Target, an acyl carrier protein from Phyllobacteriaceae: MNAIDNARRIVAEATHTPLDQLPEEAGVDTLESWDSIAHVNIILAVEEASQTQLTPEAIVSIVSVRTIAEILDGKTGSND

Starting binder, a nanobody numbered sequentially along its chain: QVQLQESGGGLVQAGGSLRLSCAASGSGYVILDTGWYRQAPGKEREQVAGILFSGRTNYADSVKGRFTISRDNDTVYLQMNSLKPEDTAVYYCAAVAYNYRLRERPTRYWGQGTQVTVSS

A model of the two together, with the target as the first chain:
């Protein structure tokens, strides 16, 4: 399962959103159900999936399926 | 523990302005949602303005167009313009914070409040 699909599953579970409504740009701007509680559940799921502990900067930078996938691929922020 | 310290309250004439500030401190926490609440004597505490961790803002109908919430890192502000006597209340800063070291459920923290008094 690729990083985008893993990210979509994490968001779907935390926000109670069907997978078919979660393209890679889905995020805090498009999902009102992505509140602070859902955000923490996403953080915990990402840490488990990546076997890492996220920095406070990474925690606040998670805003979309794409940003989660970048973390799961071993990237921690924006690339060029 | 997150500590929230409000400042900027005071006495102002109707039609005037005040700017409230709230500084959050506490190692091991990420501040997520923030907001301002107020409580007048004999009334329940009500949310005045909020800013979500996404940057999205919300306002009570009674203050729309007059109050503006903003945030710079762990400091949150409330610009209050065109103040009315009915805005007289104790104003509280609130923040939802996540302890990324203990990885516990996020908790809402409150400041001790700052008095705003608007005279006619």
């Amino acid at each position: 399962m690729n990083a985008i699909d893993n990210a979509r599953r994490i968001v779907a579970e935390a926000t109670h959103t069907p997978l078919d409504q979660l393209p890679e740009e889905a995020g805090v701007d498009t999902l009102e159900s992505w509140d602070s509680i859902a955000h923490v559940n996403i953080i915990l799921a990402v840490e488990e999936a990546s076997q890492t502990q996220l920095t406070p900067e990474a925690i606040v930078s998670i805003v979309s399926v794409r940003t989660i996938a970048e973390i799961l691929d071993g990237k921690t922020g924006s690339n060029d | 523990q997150v500590q929230l310290q409000e400042s900027g309250g005071g006495l102002v004439q109707a039609g005037g302005s005040l700017r409230l500030s709230c500084a959050a401190s506490g190692s091991g926490y990420v501040i997520l949602d923030t907001g301002w609440y107020r409580q007048a004597p004999g009334k329940e505490r009500e949310q005045v303005a909020g800013i979500l961790f996404s940057g999205r803002t919300n306002y009570a109908d009674s203050v729309k167009g007059r109050f503006t919430i903003s945030r710079d890192n762990d400091t949150v502000y409330l610009q209050m313009n065109s103040l009315k006597p009915e805005d007289t209340a104790v104003y509280y800063c609130a923040a939802v914070a996540y302890n990324y070291r203990l990885r516990e459920r996020p908790t809402r923290y409150w400041g001790q409040g700052t008095q705003v008094t608007v005279s006619s």

The site was a largely helical surface on the target, with a nonpolar stretch formed by Ile37, Val40, Ile43, Leu44, Pro56, Ile59 and Val60. Around it lay Ser36, His39, Glu47 and loop residues including Val28, Asp35 and Gln53. All three of the nanobody's CDR loops reached this surface.

Every structure and binding effect described here was computed, and none was measured. Each round mutated the template, meaning the leading binder at that point, and was judged against it.

## Round 1

Arg101 to His with Arg103 to Asp, both in CDR3, was predicted to be very harmful. Arg101 had no stable partner, but Arg103 had lain against target Leu44 and formed a salt bridge with Glu47. The variant could not be placed reliably, perhaps because Asp brought a negative charge toward that glutamate.

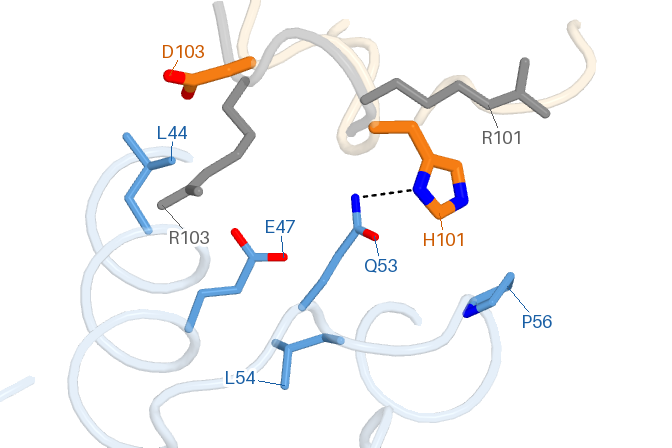
Arg103 to Asp and Arg101 to His near target Leu44, Glu47 and Gln53, with old side chains gray, new ones orange and target residues blue. The close-ups each come from a single predicted structure, whose polar contacts are dashed; the text follows the consensus of the predictions, so the two can differ.

## Round 2

With Val30 to Phe in CDR1 and Arg103 to Tyr, the binder was much less likely to bind, by the model. No dependable pose emerged. Phe may have crowded target Pro56 and Ile59, where Val had rested, while Tyr lacked the charge to pair with Glu47.

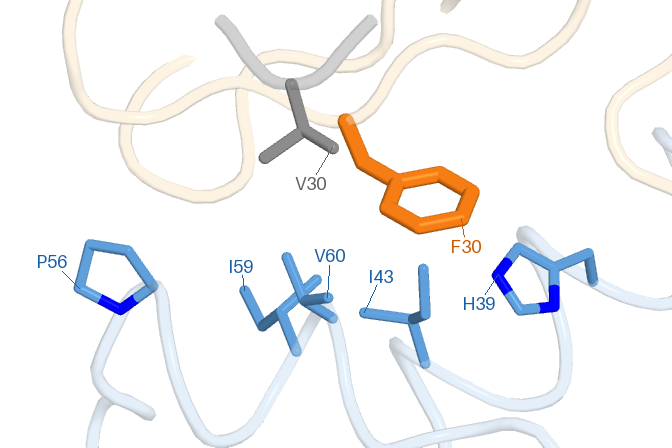
Val30 to Phe near target Pro56, Ile59 and Val60.

## Round 3

Phe53 to Gly in CDR2, paired with Arg103 to Thr, was also predicted to do great harm. The mutations removed a ring that had covered target Val28, Asp35, Ser36 and His39, along with the charge facing Glu47. Either loss could explain why the pose became uncertain.

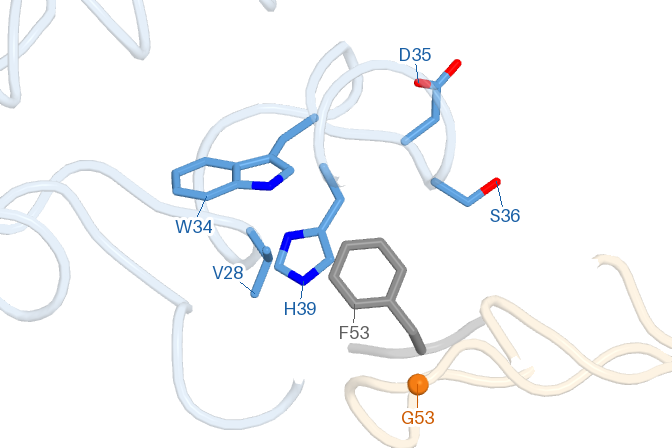
Phe53 to Gly near target Val28, Asp35, Ser36 and His39, with the variant laid onto the template's pose.

## Round 4

Tyr98 to Phe and Glu104 to Val, in CDR3, made binding far less likely in the model. Phe kept target Val40 but traded Ile43 for Ile59, and position 104 had no lasting contact before or after. These modest shifts did not explain so large a drop.

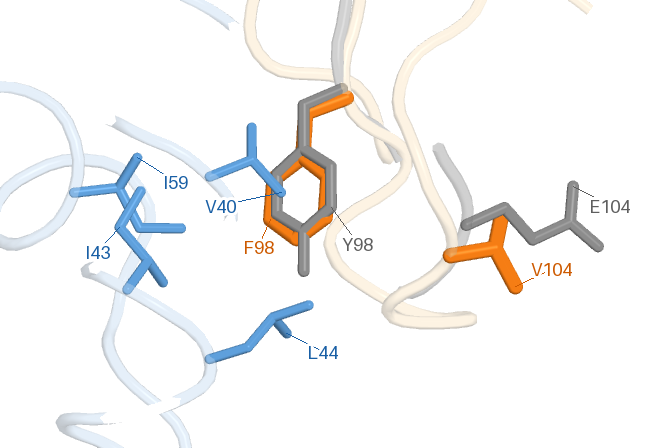
Tyr98 to Phe and Glu104 to Val, with target Val40, Ile43, Leu44 and Ile59.

## Round 5

Arg103 to Gly, on its own, was predicted to be very harmful. The salt bridge to target Glu47 vanished, Leu44 was only grazed, and the binder's Pro106 left target Ile37. A new backbone hydrogen bond between Arg101 and target Gln53 did not compensate. Arginine probably suited this spot by combining a long, partly nonpolar stem with a positive tip.

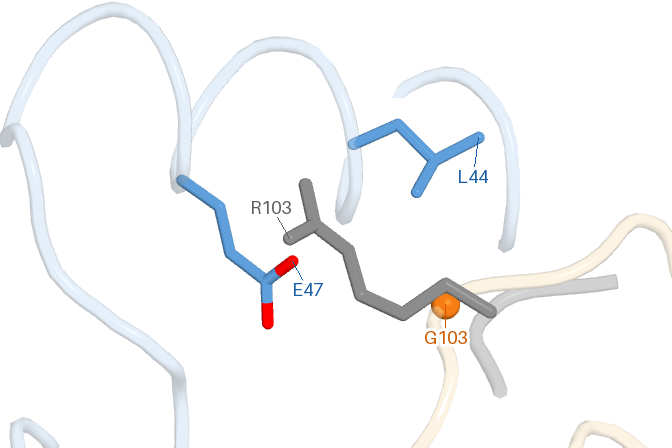
Arg103 to Gly beside target Leu44 and Glu47.

## Round 6

Tyr100 to His, in CDR3, left the binder far less likely to bind, by the model. Tyr had made a backbone hydrogen bond to target Gln53 and leaned on Pro56 and Ile59. His gave no trustworthy pose, suggesting that a smaller, more polar ring was a poor substitute on this nonpolar patch.

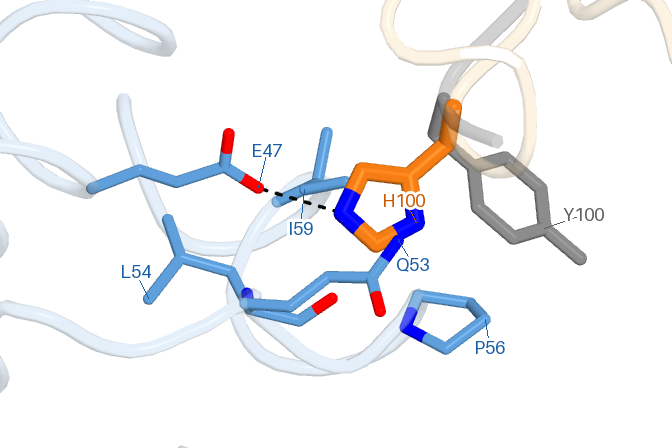
Tyr100 to His near target Gln53, Pro56 and Ile59.

## Round 7

Asp33 to Glu in CDR1, with Arg105 to Gly in CDR3, was predicted to be helpful, and the variant became the template. The longer Glu kept the hydrogen bond to target Ser36, and Gly brushed Val40 where Arg had made no regular contact.

Nearby, binder Leu32 moved from target Ser36 to His39, and binder Leu52 took up Asp35 and Ser36 as Phe53 left Val28 and Asp35. This rearrangement may have improved the fit, but neither mutation could be credited alone.

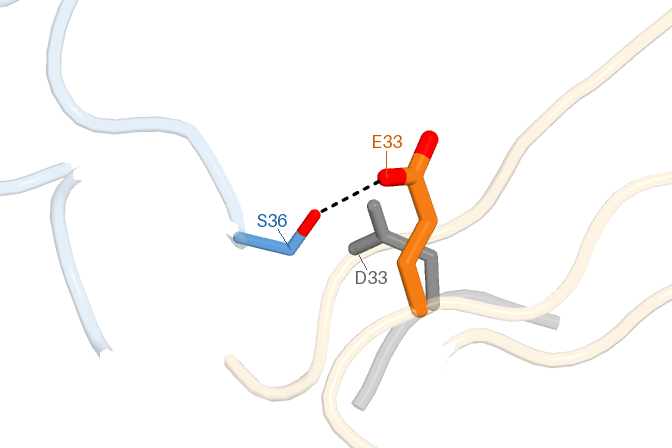
Asp33 to Glu beside target Ser36.

## Round 8

The model rated Val30 to Ile with Pro106 to Leu, in CDR3, as harmful. Ile lost target Pro56 and only skimmed Ile59 and Val60, while Leu kept Val40 but exchanged Ile37 for Ser36. The contacts newly made by binder Leu32 and Leu52 also disappeared. The larger side chains apparently fitted less snugly.

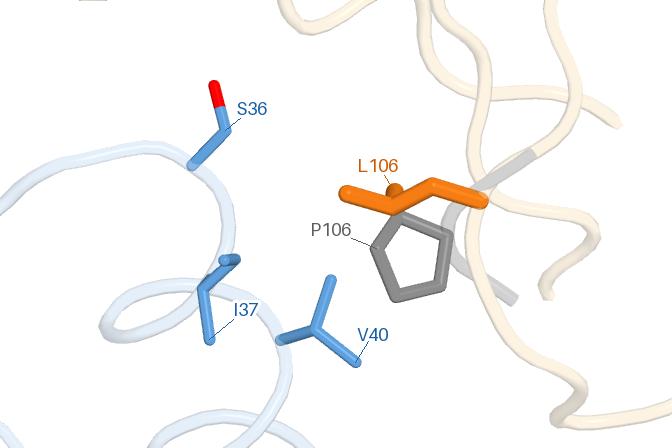
Pro106 to Leu near target Ser36, Ile37 and Val40.

## Round 9

Returning Glu33 to Asp while changing Tyr98 to Trp was predicted to be strongly harmful. Asp still hydrogen-bonded to target Ser36. Trp kept Val40 and Ile43 but reached Leu44 instead of Ile59, and binder Val30, Leu32 and Leu52 each lost contact with part of the site. The bulky ring may have unsettled the interface, though the reversion could also have contributed.

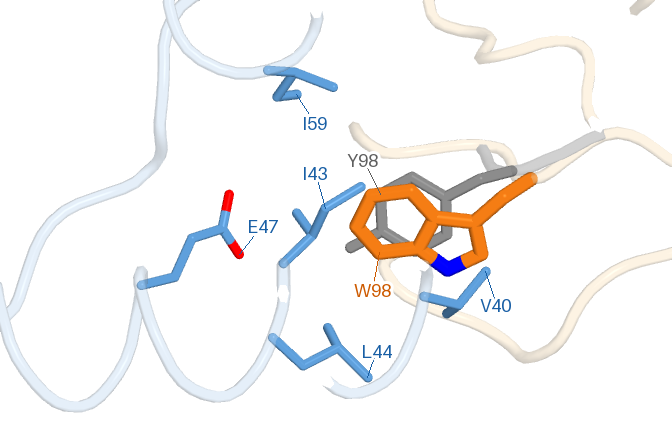
Tyr98 to Trp among target Val40, Ile43, Leu44 and Ile59.

## Round 10

After Tyr100 to Ala, binding was far less likely, by the model, and the pose was unresolved. Ala could in principle have kept the backbone bond to target Gln53, so the missing ring over Pro56 was the likelier cause.

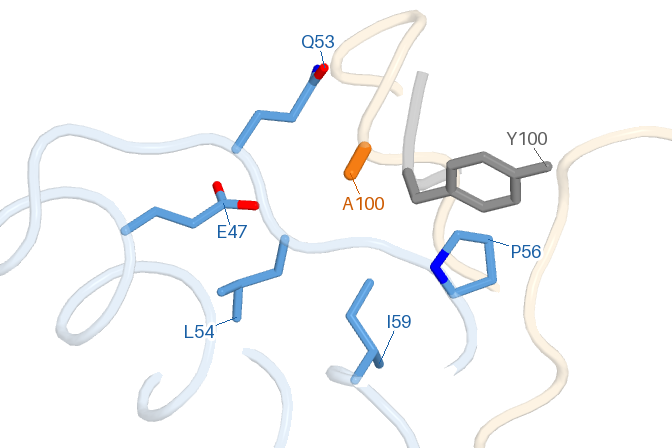
Tyr100 to Ala near target Gln53, Pro56 and Ile59.

## Round 11

Tyr100 to Pro was likewise predicted to be very harmful. Pro lay against target His39, without the Gln53 hydrogen bond or the Pro56 contact, and binder Val30, Leu32 and Leu52 lost partners too. Like His and Ala, it seemed unable to anchor the loop as tyrosine had.

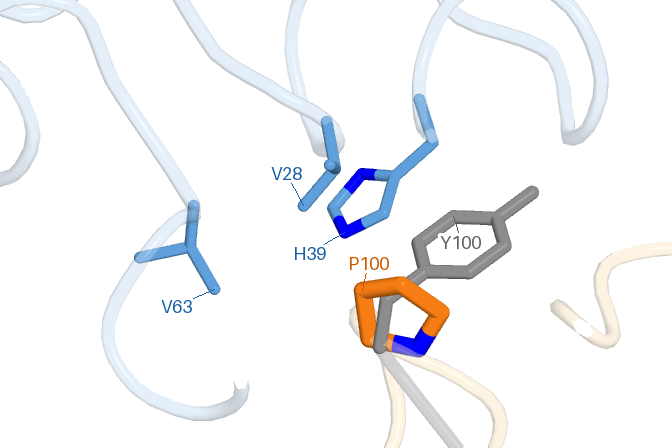
Tyr100 to Pro near target Val28, His39 and Val63, with the old binder laid onto the new pose.

## Round 12

Phe53 to Val together with Pro106 to Ile sharply lowered the modelled likelihood of binding. In this template Phe had rested on target His39 and Val60, which the shorter Val scarcely reached. Ile kept Val40 but lost Ile37, so both positions plausibly gave up useful packing.

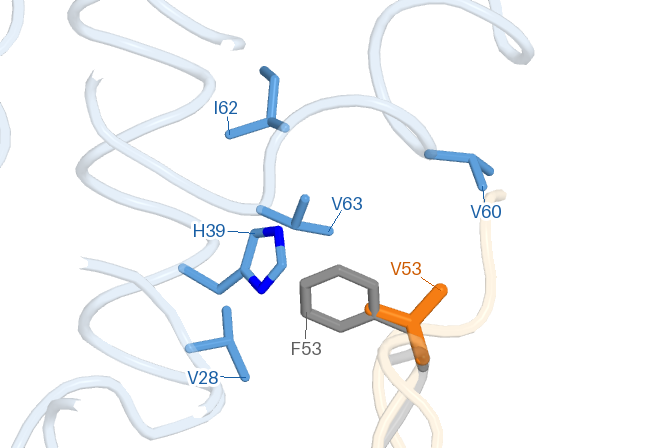
Phe53 to Val near target His39 and Val60.

## Round 13

Leu52 to Met and Arg56 to Leu, both in CDR2, were predicted to be helpful and were carried forward. Met gave up target Asp35 and Ser36 for a light touch on Val28 and Trp34. Arg56 had hydrogen-bonded to the backbone of target Val28, Leu31, Glu32 and Trp34, whereas Leu merely grazed Val28. Binder Leu32 regained target Ser36, but the contacts did not readily explain the improvement.

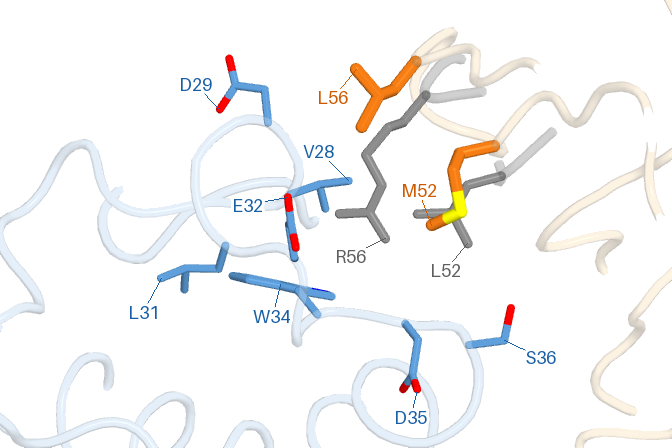
Arg56 to Leu and Leu52 to Met near target Val28, Glu32, Trp34, Asp35 and Ser36.

## Round 14

A variant carrying Phe53 to Lys and Arg103 to Asn was much less likely to bind, by the model, and had no convincing pose. Lys replaced the ring on target His39 and Val60 with a flexible, charged chain. Neutral Asn could not form the Glu47 salt bridge, which may have been damaging enough.

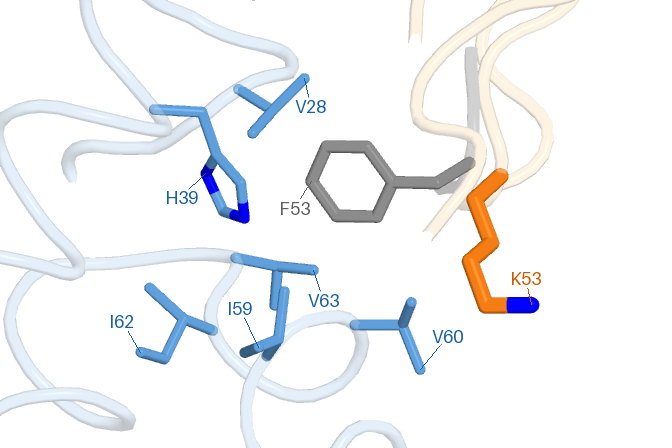
Phe53 to Lys near target His39 and Val60, with the variant laid onto the template's pose.

## Round 15

Leu32 to Tyr in CDR1, with Pro106 to Ser, was predicted to be highly harmful. The model could not settle on a placement. Tyr may have been too large beside target Ser36 and His39, and polar Ser may have served poorly where proline had covered Ile37 and Val40.

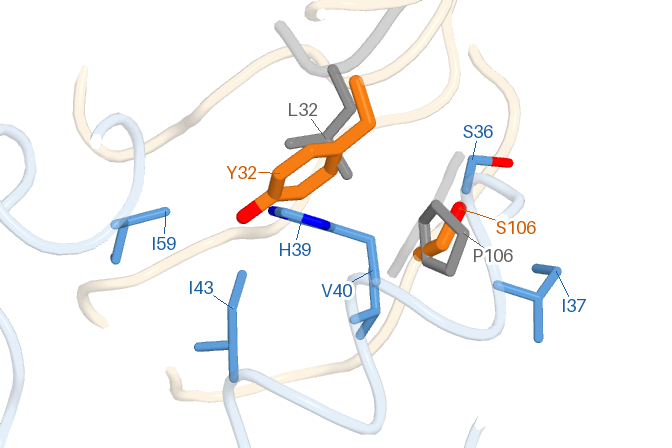
Leu32 to Tyr and Pro106 to Ser near target Ser36, Ile37, His39 and Val40.

## Round 16

Met52 to Phe made the binder more likely to bind, by the model, and gave a new template. Where Met had only brushed target Val28 and Trp34, Phe sat against Val28, Asp35 and Ser36. Its broad, rigid ring probably covered this edge of the site more fully.

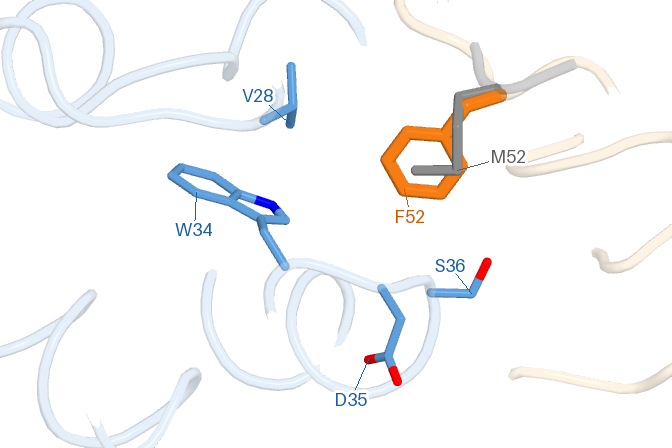
Met52 to Phe near target Val28, Trp34, Asp35 and Ser36.

## Round 17

Phe52 to Glu with Phe53 to Leu was predicted to be very harmful. Glu held no stable contact, possibly repelled by target Asp35, and Leu kept His39 but swapped Val60 for Val28. The pose shifted, pulling binder Val30 off target Pro56 and Ile59, and binder Tyr98 off Ile59.

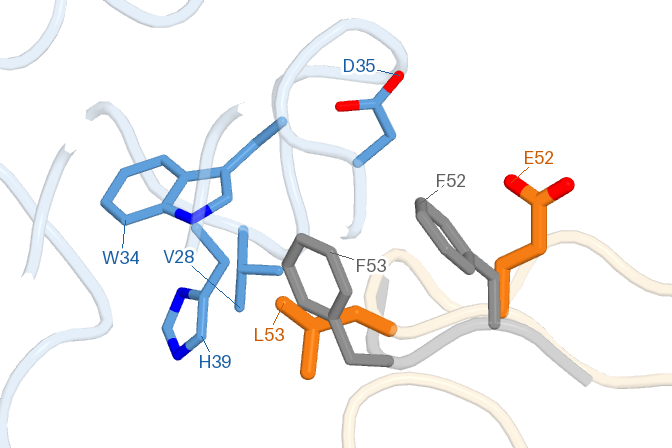
Phe53 to Leu and Phe52 to Glu near target Val28, Asp35 and His39, with the old binder laid onto the new pose.

## The final design

The best design came from round 16 and carried Asp33 to Glu, Leu52 to Phe, Arg56 to Leu and Arg105 to Gly. By the model, it was far more likely to bind than the starting nanobody, and its interface was predicted with confidence.

Final sequence: QVQLQESGGGLVQAGGSLRLSCAASGSGYVILETGWYRQAPGKEREQVAGIFFSGLTNYADSVKGRFTISRDNDTVYLQMNSLKPEDTAVYYCAAVAYNYRLREGPTRYWGQGTQVTVSS

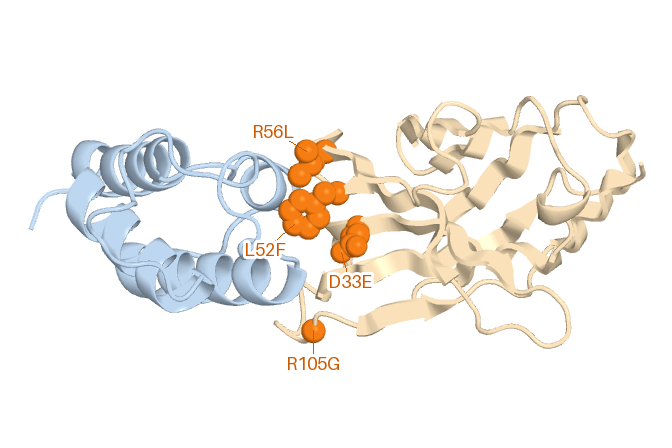
The final complex, with the target pale blue, the binder pale orange and side chains that differ from the start as orange spheres.

## What the target favored

Single mutations gave the clearest guidance. The predictions favored binder Arg103, long and positive, against target Leu44 and Glu47; Tyr100, with its ring on target Pro56 and its backbone bonded to Gln53; and aromatic Phe52 over target Val28, Asp35 and Ser36.

Paired mutations gave weaker support for the rest. The predictions favored binder rings at Phe53, on target His39 and Val60, and at Tyr98, on target Val40, Ile43 and Ile59. They favored compact nonpolar side chains at binder Val30, Leu32 and Pro106, and Glu33 hydrogen-bonded to target Ser36. The backbone hydrogen bonds made by binder Arg56 appeared dispensable.

The changes to avoid, by these predictions, were removing the positive charge at binder position 103, shrinking the side chains at 100 or 53, adding bulk at 30, 32, 98 or 106, and placing an acid near target Glu47 or Asp35.